# Fitting a helical minibinder to a SmpA/OmlA domain

A protein face that mixes greasy and charged side chains poses a chemical problem: a binder must cover the nonpolar parts without leaving charges cut off from both water and a partner. The site here is such a face, built mostly of β-strands, on a lipoprotein SmpA/OmlA domain-containing protein from Bdellovibrionota.

Target sequence: MRLLHICFFLFVACAQIQSESDQLDDIDKVLLVMKTKTTAELVKFFGEPDEISLSDDNKKMKIYRYKKSRVDAYVYGKNRNKISHLTIFFFKDFDNYTYLKKRFEKFKWLEKKLPDNKSGDVASDKYLVEIPERGMQFEYDNHTPKRKVMWIYFE

Starting minibinder, 91 residues: SEYIKKLAEALKELENELTEDEKKDMKDYFKELFSLIKELAKNKDKKDKMRIVLRIKAVHYNMQDKHDLSEFKEVLEKIDKVIFEIKKENA

Predicted structure:
Amino acid sequence: MRLLHICFFLFVACAQIQSESDQLDDIDKVLLVMKTKTTAELVKFFGEPDEISLSDDNKKMKIYRYKKSRVDAYVYGKNRNKISHLTIFFFKDFDNYTYLKKRFEKFKWLEKKLPDNKSGDVASDKYLVEIPERGMQFEYDNHTPKRKVMWIYFE
Amino acid sequence: SEYIKKLAEALKELENELTEDEKKDMKDYFKELFSLIKELAKNKDKKDKMRIVLRIKAVHYNMQDKHDLSEFKEVLEKIDKVIFEIKKENA
């Protein structure tokens, strides 16, 4: 009986650690999906979407929404097997820039300072980063010590 | 598009449902959101518009992550749906 209780507690602790790392794995899953850019790979890694929406305009775009992962994948209308682009939003405002820097530091980063807010209402010190080898784009705000990053755009 | 006006209206609806203390705590989020909507309405380039929409969506998520807004679920879903429609237009 004691051996079963010990195994149960170890299993629970491992499951908790696994659950936290699952939020970080979504970027790895997106990278695999975007190698093929197919809805088959999207469903393989993320399952069935919570919602499939259609574009309202003359473009026949389908959008696969994954609310738990904060992933939206944009799929050409009549060609239902090809992903145009994908966005993922971070759940919490933590040091995402340091994470991205460490994870993708071996690839070439192309940085460009974005123009200030055109309305002039809010000072802006924002940069666009492109990582072409991964089809990645994101922005960071240089006003804070941790350079907040809120989303990643994949194409 | 009509969705930009609908977004401003839905955000105002949420703001009006807040207590004065909640309004004070969330003031900077609403200020940023309305500023971004103003920038979105002025912009004509689709790539710039998409970037602004992504910023709006990020602020909307961050607001919900930092505050318990569960009692406003219906209005939040309306806002999310309108943001999504604007994102679709600029995809």

Every structure and every effect on binding described here is a computed prediction, not a measurement. Each candidate is made from the incumbent, the best design so far, and compared with it. Mutations always refer to the binder.

## The edges of the interface

Q: What happens when Y3H, K42A, F84Y and A91G are made together?

A: The combination is predicted to be harmful, so the starting design remains the incumbent. Binder Phe84 rests against target Ser53, Ile63 and Arg65; tyrosine keeps the latter two and hydrogen-bonds to Ser53. Glycine at 91 loosens the hold on target Tyr74, while binder positions 3 and 42 lose only glancing contacts. No single mutation can be blamed.

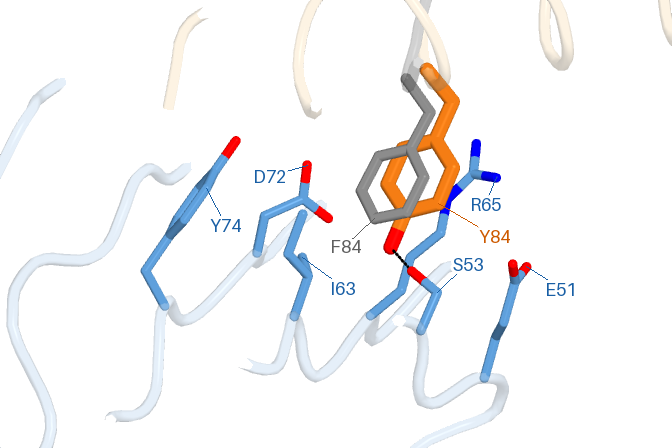
F84Y near target Ser53, Ile63 and Arg65, with the old side chain gray, the new one orange and target residues blue. These views use one predicted model apiece and draw its polar contacts as dashes; a bond that most other predictions lack is treated as absent in the text.

Q: How does S35Y, on helix 2, fare?

A: It is predicted to be harmless, but with no gain it is not kept. The serine only grazes the target loop holding Asn117, Ser119 and Asp121. Tyrosine leans on Asn117, but binder Glu39 stops doing so, suggesting that one contact simply replaces another.

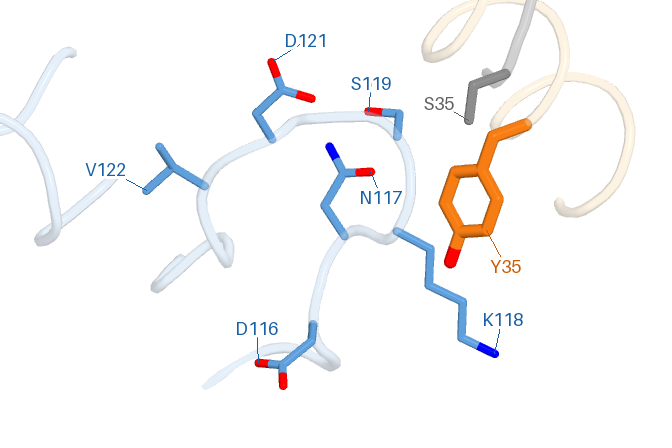
S35Y beside target Asn117, Ser119 and Asp121.

## Helix 3 and its flanks

Q: What does L54R do?

A: This mutation is predicted to be helpful, and the candidate becomes the incumbent. Like the leucine, binder Arg54 lies against target Phe89 and Trp151. Arginine can cover aromatic rings with its long stem and may add cation–π attraction, though the contacts alone do not establish this. Elsewhere, binder Arg55 gains a salt bridge to target Asp141 and binder Lys46 gains one to target Asp57, while binder Lys57 loses its bridge to target Asp72.

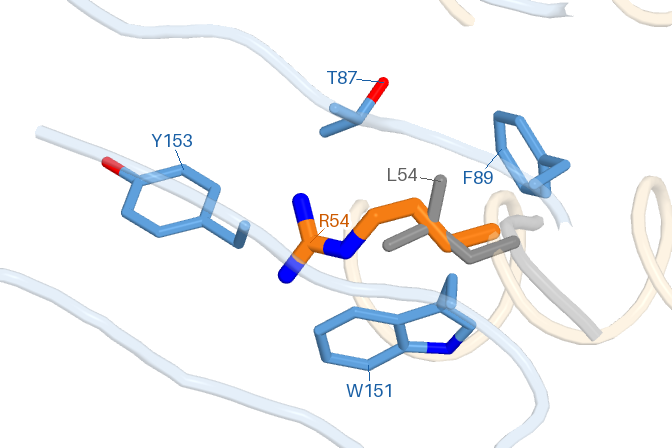
L54R with target Thr87, Phe89, Trp151 and Tyr153.

Q: Does K88R, on helix 4, matter?

A: The swap is predicted to be harmless and leaves the incumbent in place. The lysine touches target Ser53 and Asp56, sharing a backbone hydrogen bond with the latter; arginine settles against target Ser55 instead. The charge is unchanged, and neither arrangement appears preferable.

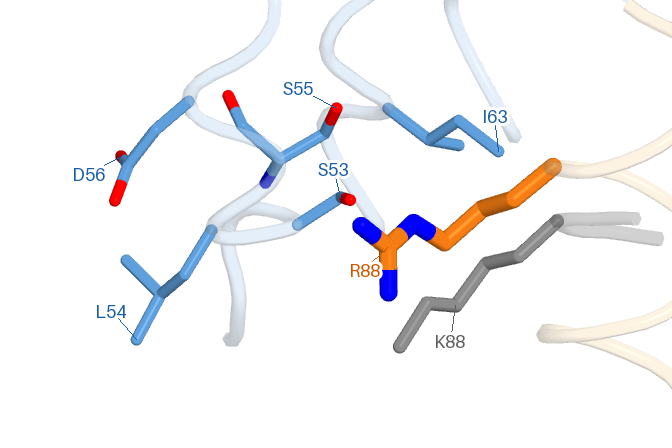
K88R near target Ser53, Ser55 and Asp56.

Q: And K46V?

A: It too is predicted to be harmless, and is not carried forward. Valine gives up the lysine's salt bridge to target Asp57 and finds no lasting partner. That bridge evidently contributes little, as is common for ion pairs exposed to water.

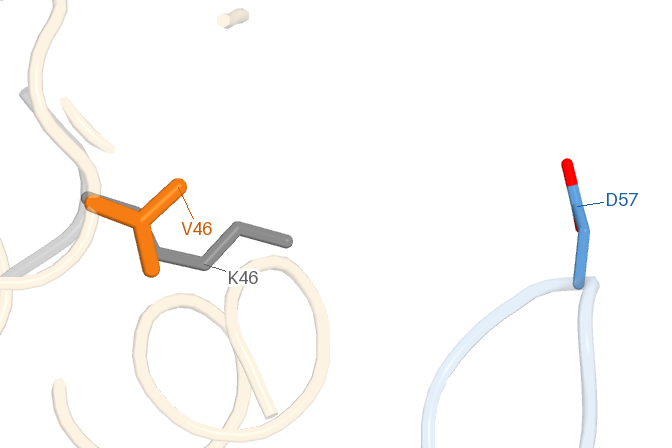
K46V and target Asp57.

## The patch around target Phe89

Q: What comes of pairing R54M with A58R?

A: The pair is predicted to be very harmful and is dropped. Methionine at 54 still covers target Phe89 and Trp151. Binder Ala58 nestles against target Phe89 and Met150, whereas arginine leaves Phe89 and reaches target Asp141, and the binder shifts position. Crowding at 58 is a plausible cause despite the new salt bridge, though both mutations may contribute.

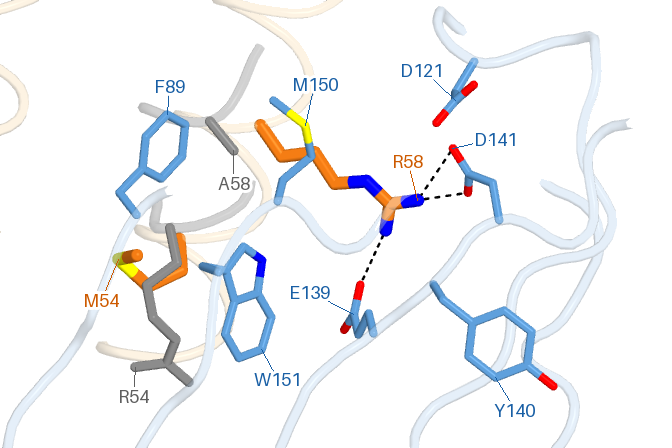
A58R and R54M among target Phe89, Asp141, Met150 and Trp151.

Q: What about Y61H with F84L?

A: Together they are predicted to be severely harmful, and the incumbent stands. Binder Tyr61 lies against target Arg70 and Phe89, and binder Phe84 against target Ser53, Ile63 and Arg65. The candidate cannot be placed reliably, so its contacts are unknown. Both side chains shrink, and either could cost useful surface.

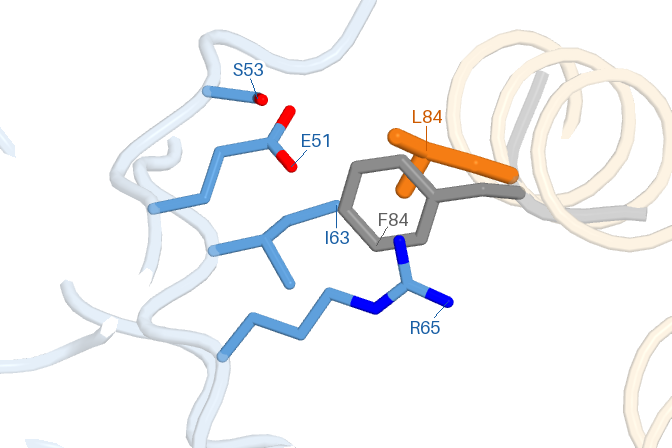
F84L, overlaid on the earlier design's pose, near target Ser53, Ile63 and Arg65.

Q: How do A58R and H60R work together?

A: This candidate's mutations are predicted to be very harmful, and neither is kept. No trustworthy binding arrangement emerges. Binder His60 has no lasting target contact to lose, while Ala58 sits directly against target Phe89 and Met150, so suspicion falls mainly on the bulk added at 58.

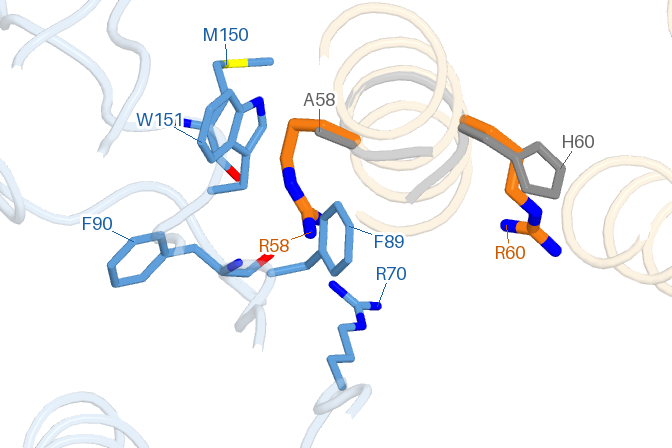
A58R and H60R, overlaid on the earlier design's pose, near target Arg70, Phe89 and Met150.

Q: What is the effect of D25E, R54L, K66S and K78Q?

A: The set is predicted to be harmful and is discarded. Leucine at 54 touches target Thr87 as well as Phe89 and Trp151, but binder Arg55 loses its bridge to target Asp141. Serine at 66 trades a salt bridge with target Asp93 for a hydrogen bond to target Lys92. Binder positions 25 and 78 stay clear of the target. Undoing L54R probably explains some of the loss, although the change at 66 could also matter.

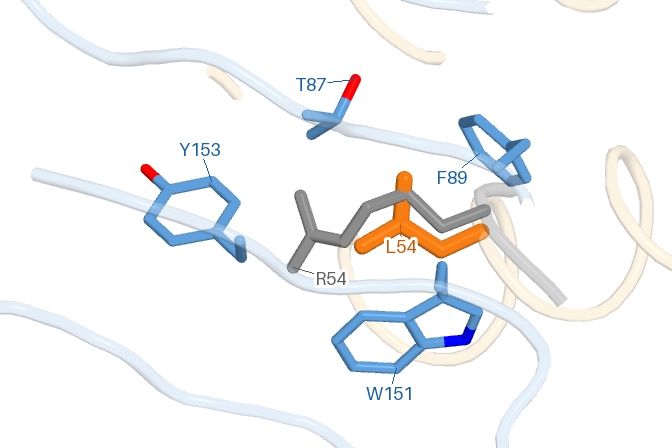
R54L with target Thr87, Phe89 and Trp151.

Q: And D48E with R54M?

A: These are predicted to be harmful as well, so binder Arg54 stays. Neither acid at 48 holds onto the target, which points toward position 54. Methionine, like leucine, contacts target Thr87, Phe89 and Trp151, and the bridge from binder Arg55 to target Asp141 again disappears. The inference is that arginine offers something beyond nonpolar coverage.

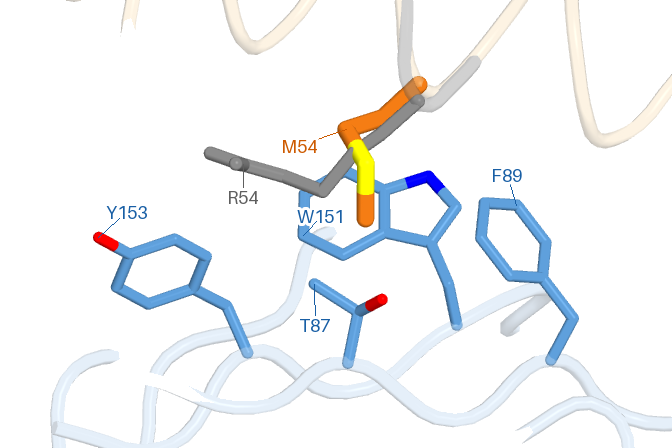
R54M with target Thr87, Phe89 and Trp151.

Q: What does A58L do alone?

A: It is predicted to be severely harmful and is rejected. The alanine's fit against target Phe89 and Met150 gives way to a complex too uncertain to interpret. Leucine is uncharged and chemically suited to those neighbors, so size is the likely problem, which also fits both candidates carrying A58R.

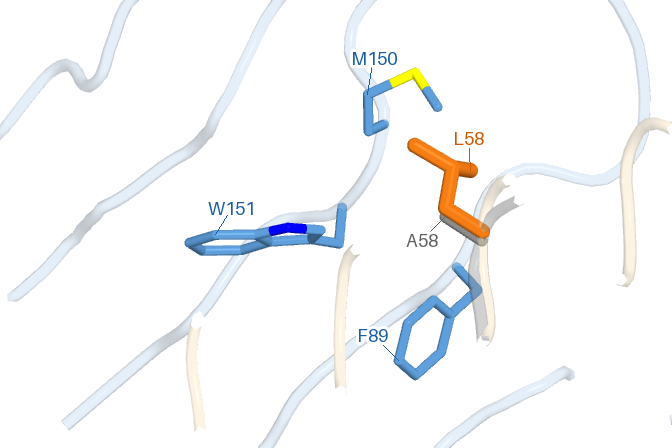
A58L, overlaid on the earlier design's pose, beside target Phe89, Met150 and Trp151.

## Around target Trp151 and Arg70

Q: What follows from K31H, E39K, R55W and A91I?

A: Taken together they are predicted to be harmless, without displacing the incumbent. Binder Arg55 forms salt bridges with target Glu139 and Asp141 but sits near the like-charged target Lys126. Tryptophan instead spreads over target Lys126, Met150 and Trp151 and hydrogen-bonds to Glu139. Binder positions 31 and 91 lose their contacts, position 39 loosens from target Asn117, and the binder moves. Gains and losses may cancel.

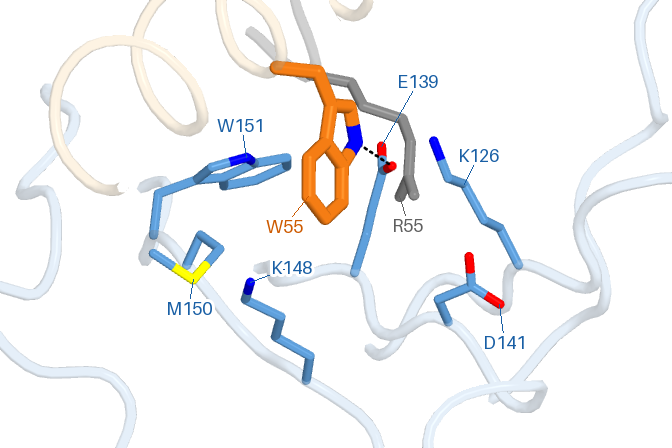
R55W among target Lys126, Glu139, Asp141, Met150 and Trp151.

Q: How is R51L received?

A: The mutation is predicted to be harmful, and binder Arg51 is retained. Arginine touches both target Leu114 and Trp151, while leucine reaches only Trp151. Lost reach may be the reason, even though leucine is the more hydrophobic residue.

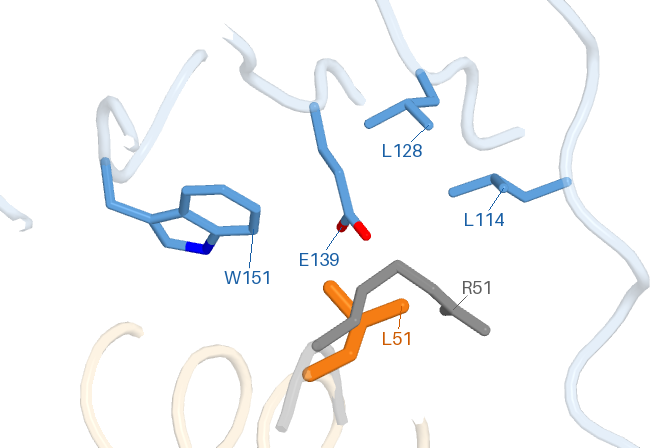
R51L near target Leu114, Leu128, Glu139 and Trp151.

Q: What if A58H, Y61H, D65A and K66R are combined?

A: The result is predicted to be very harmful and is set aside. With no dependable model of the complex, only the old contacts offer clues. The mutations enlarge binder Ala58, shrink binder Tyr61 beside target Phe89, and remove the acid that pairs with target Arg70. Binder position 66, which bridges to target Asp93, stays positive. The earlier A58L result suggests that bulk at 58 could be enough.

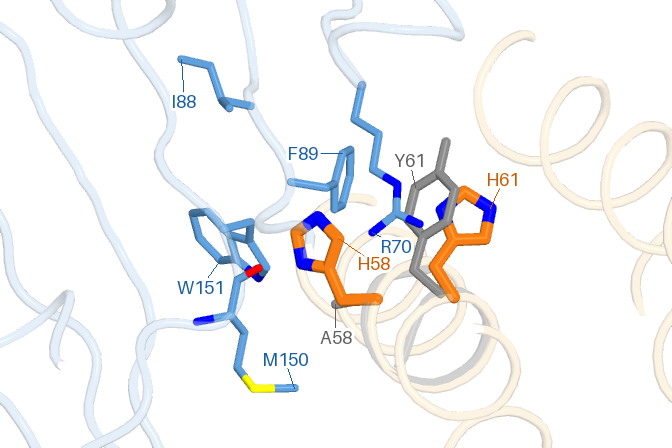
A58H and Y61H, overlaid on the earlier design's pose, near target Arg70, Phe89 and Met150.

## Helix 4 and the strands around target Ile63

Q: What do H60R, F84L, K87M and A91Q do as a group?

A: They are predicted to be helpful, and all four pass into the new incumbent. Glutamine at 91 keeps the alanine's contact with target Tyr74 and adds a hydrogen bond to target His85. Methionine at 87 gives up the lysine's salt bridge to target Asp72, which binder Lys57 now takes. Leucine at 84 still meets target Ile63 and Arg65, and arginine at 60 has no lasting partner.

The credit cannot be divided. However, H60R and F84L are evidently tolerable here, which points to A58R and Y61H as the likelier problems in their earlier pairings.

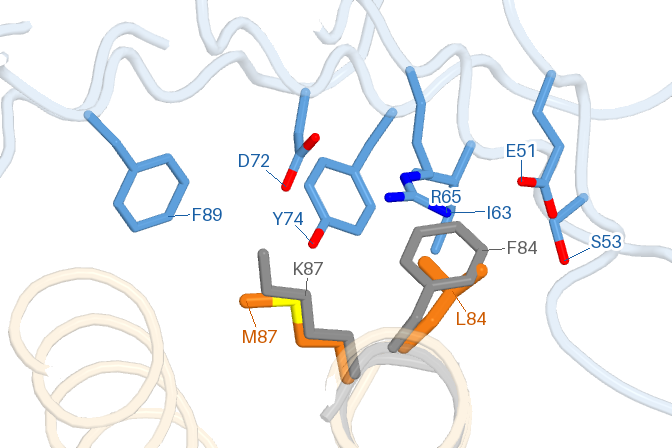
F84L and K87M near target Ile63, Arg65, Asp72 and Tyr74.

Q: What is the outcome of L84Q with K88L?

A: The pair is predicted to be helpful and becomes part of the incumbent. In the preceding design, binder Lys88 hydrogen-bonds to target Ser53 and the backbone of target Leu54. Leucine instead settles against target Met61, Lys62 and Ile63. Glutamine at 84 keeps target Ile63 and exchanges Arg65 for Ser53. Binder Asp80 now forms a salt bridge with target Arg65, and binder Glu85 with target Lys59. Nonpolar and polar groups may be better matched to their surroundings, but neither mutation is tested alone.

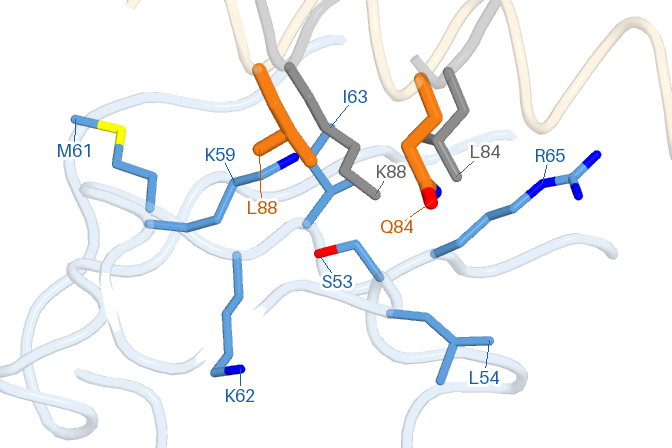
K88L and L84Q near target Ser53, Met61, Lys62, Ile63 and Arg65.

## Beside target Leu114 and Leu128

Q: What difference does R51K make?

A: It is predicted to be harmful, so the incumbent is unchanged. Binder Arg51 now lies against target Leu114 and Leu128, whereas lysine only brushes target Glu139 and Trp151. Binder Arg55 also loses its bridge to target Asp141. Since both lysine and leucine fall short, arginine's length and flat tip probably matter more than charge or greasiness alone.

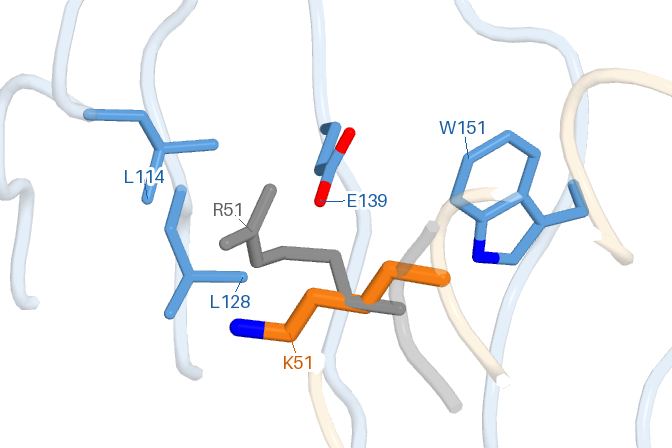
R51K near target Leu114, Leu128, Glu139 and Trp151.

## The whole interface

The best design is the candidate made with L84Q and K88L. Relative to the start it carries L54R, H60R, F84Q, K87M, K88L and A91Q. It is predicted to bind far better, with a confidently modelled interface.

Final sequence: SEYIKKLAEALKELENELTEDEKKDMKDYFKELFSLIKELAKNKDKKDKMRIVRRIKAVRYNMQDKHDLSEFKEVLEKIDKVIQEIMLENQ

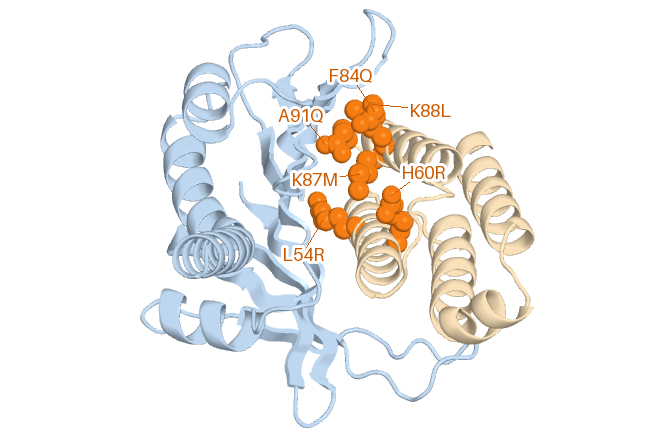
The final complex, with the target pale blue, the binder pale orange and side chains that differ from the start as orange spheres.

On binder helix 3, the predictions favor arginine at 54, over target Phe89, Trp151 and Tyr153, and arginine at 51, against target Leu114 and Leu128. They favor a small residue at 58, beside target Met150, and, less certainly, tyrosine at 61, against target Arg70 and Phe89. Binder Arg55, Lys57 and Asp65 supply opposite charges for target Glu139 and Asp141, Asp72, and Arg70, respectively, though tryptophan at 55 is tolerated alongside other mutations.

Along helix 4 and the binder's tail, the favored pattern comes from grouped mutations. Nonpolar Met87 and Leu88 cover target Tyr74, Met61 and Ile63, Gln84 sits by target Ser53, and Gln91 hydrogen-bonds to target His85. Binder acids at 80 and 85 meet target Arg65 and Lys59.

Above all, the predictions argue against bulk at binder position 58, followed by replacing the arginines at 51 and 54, and probably histidine at 61. A larger side chain at 35 or a salt bridge from 46 offers little predicted benefit.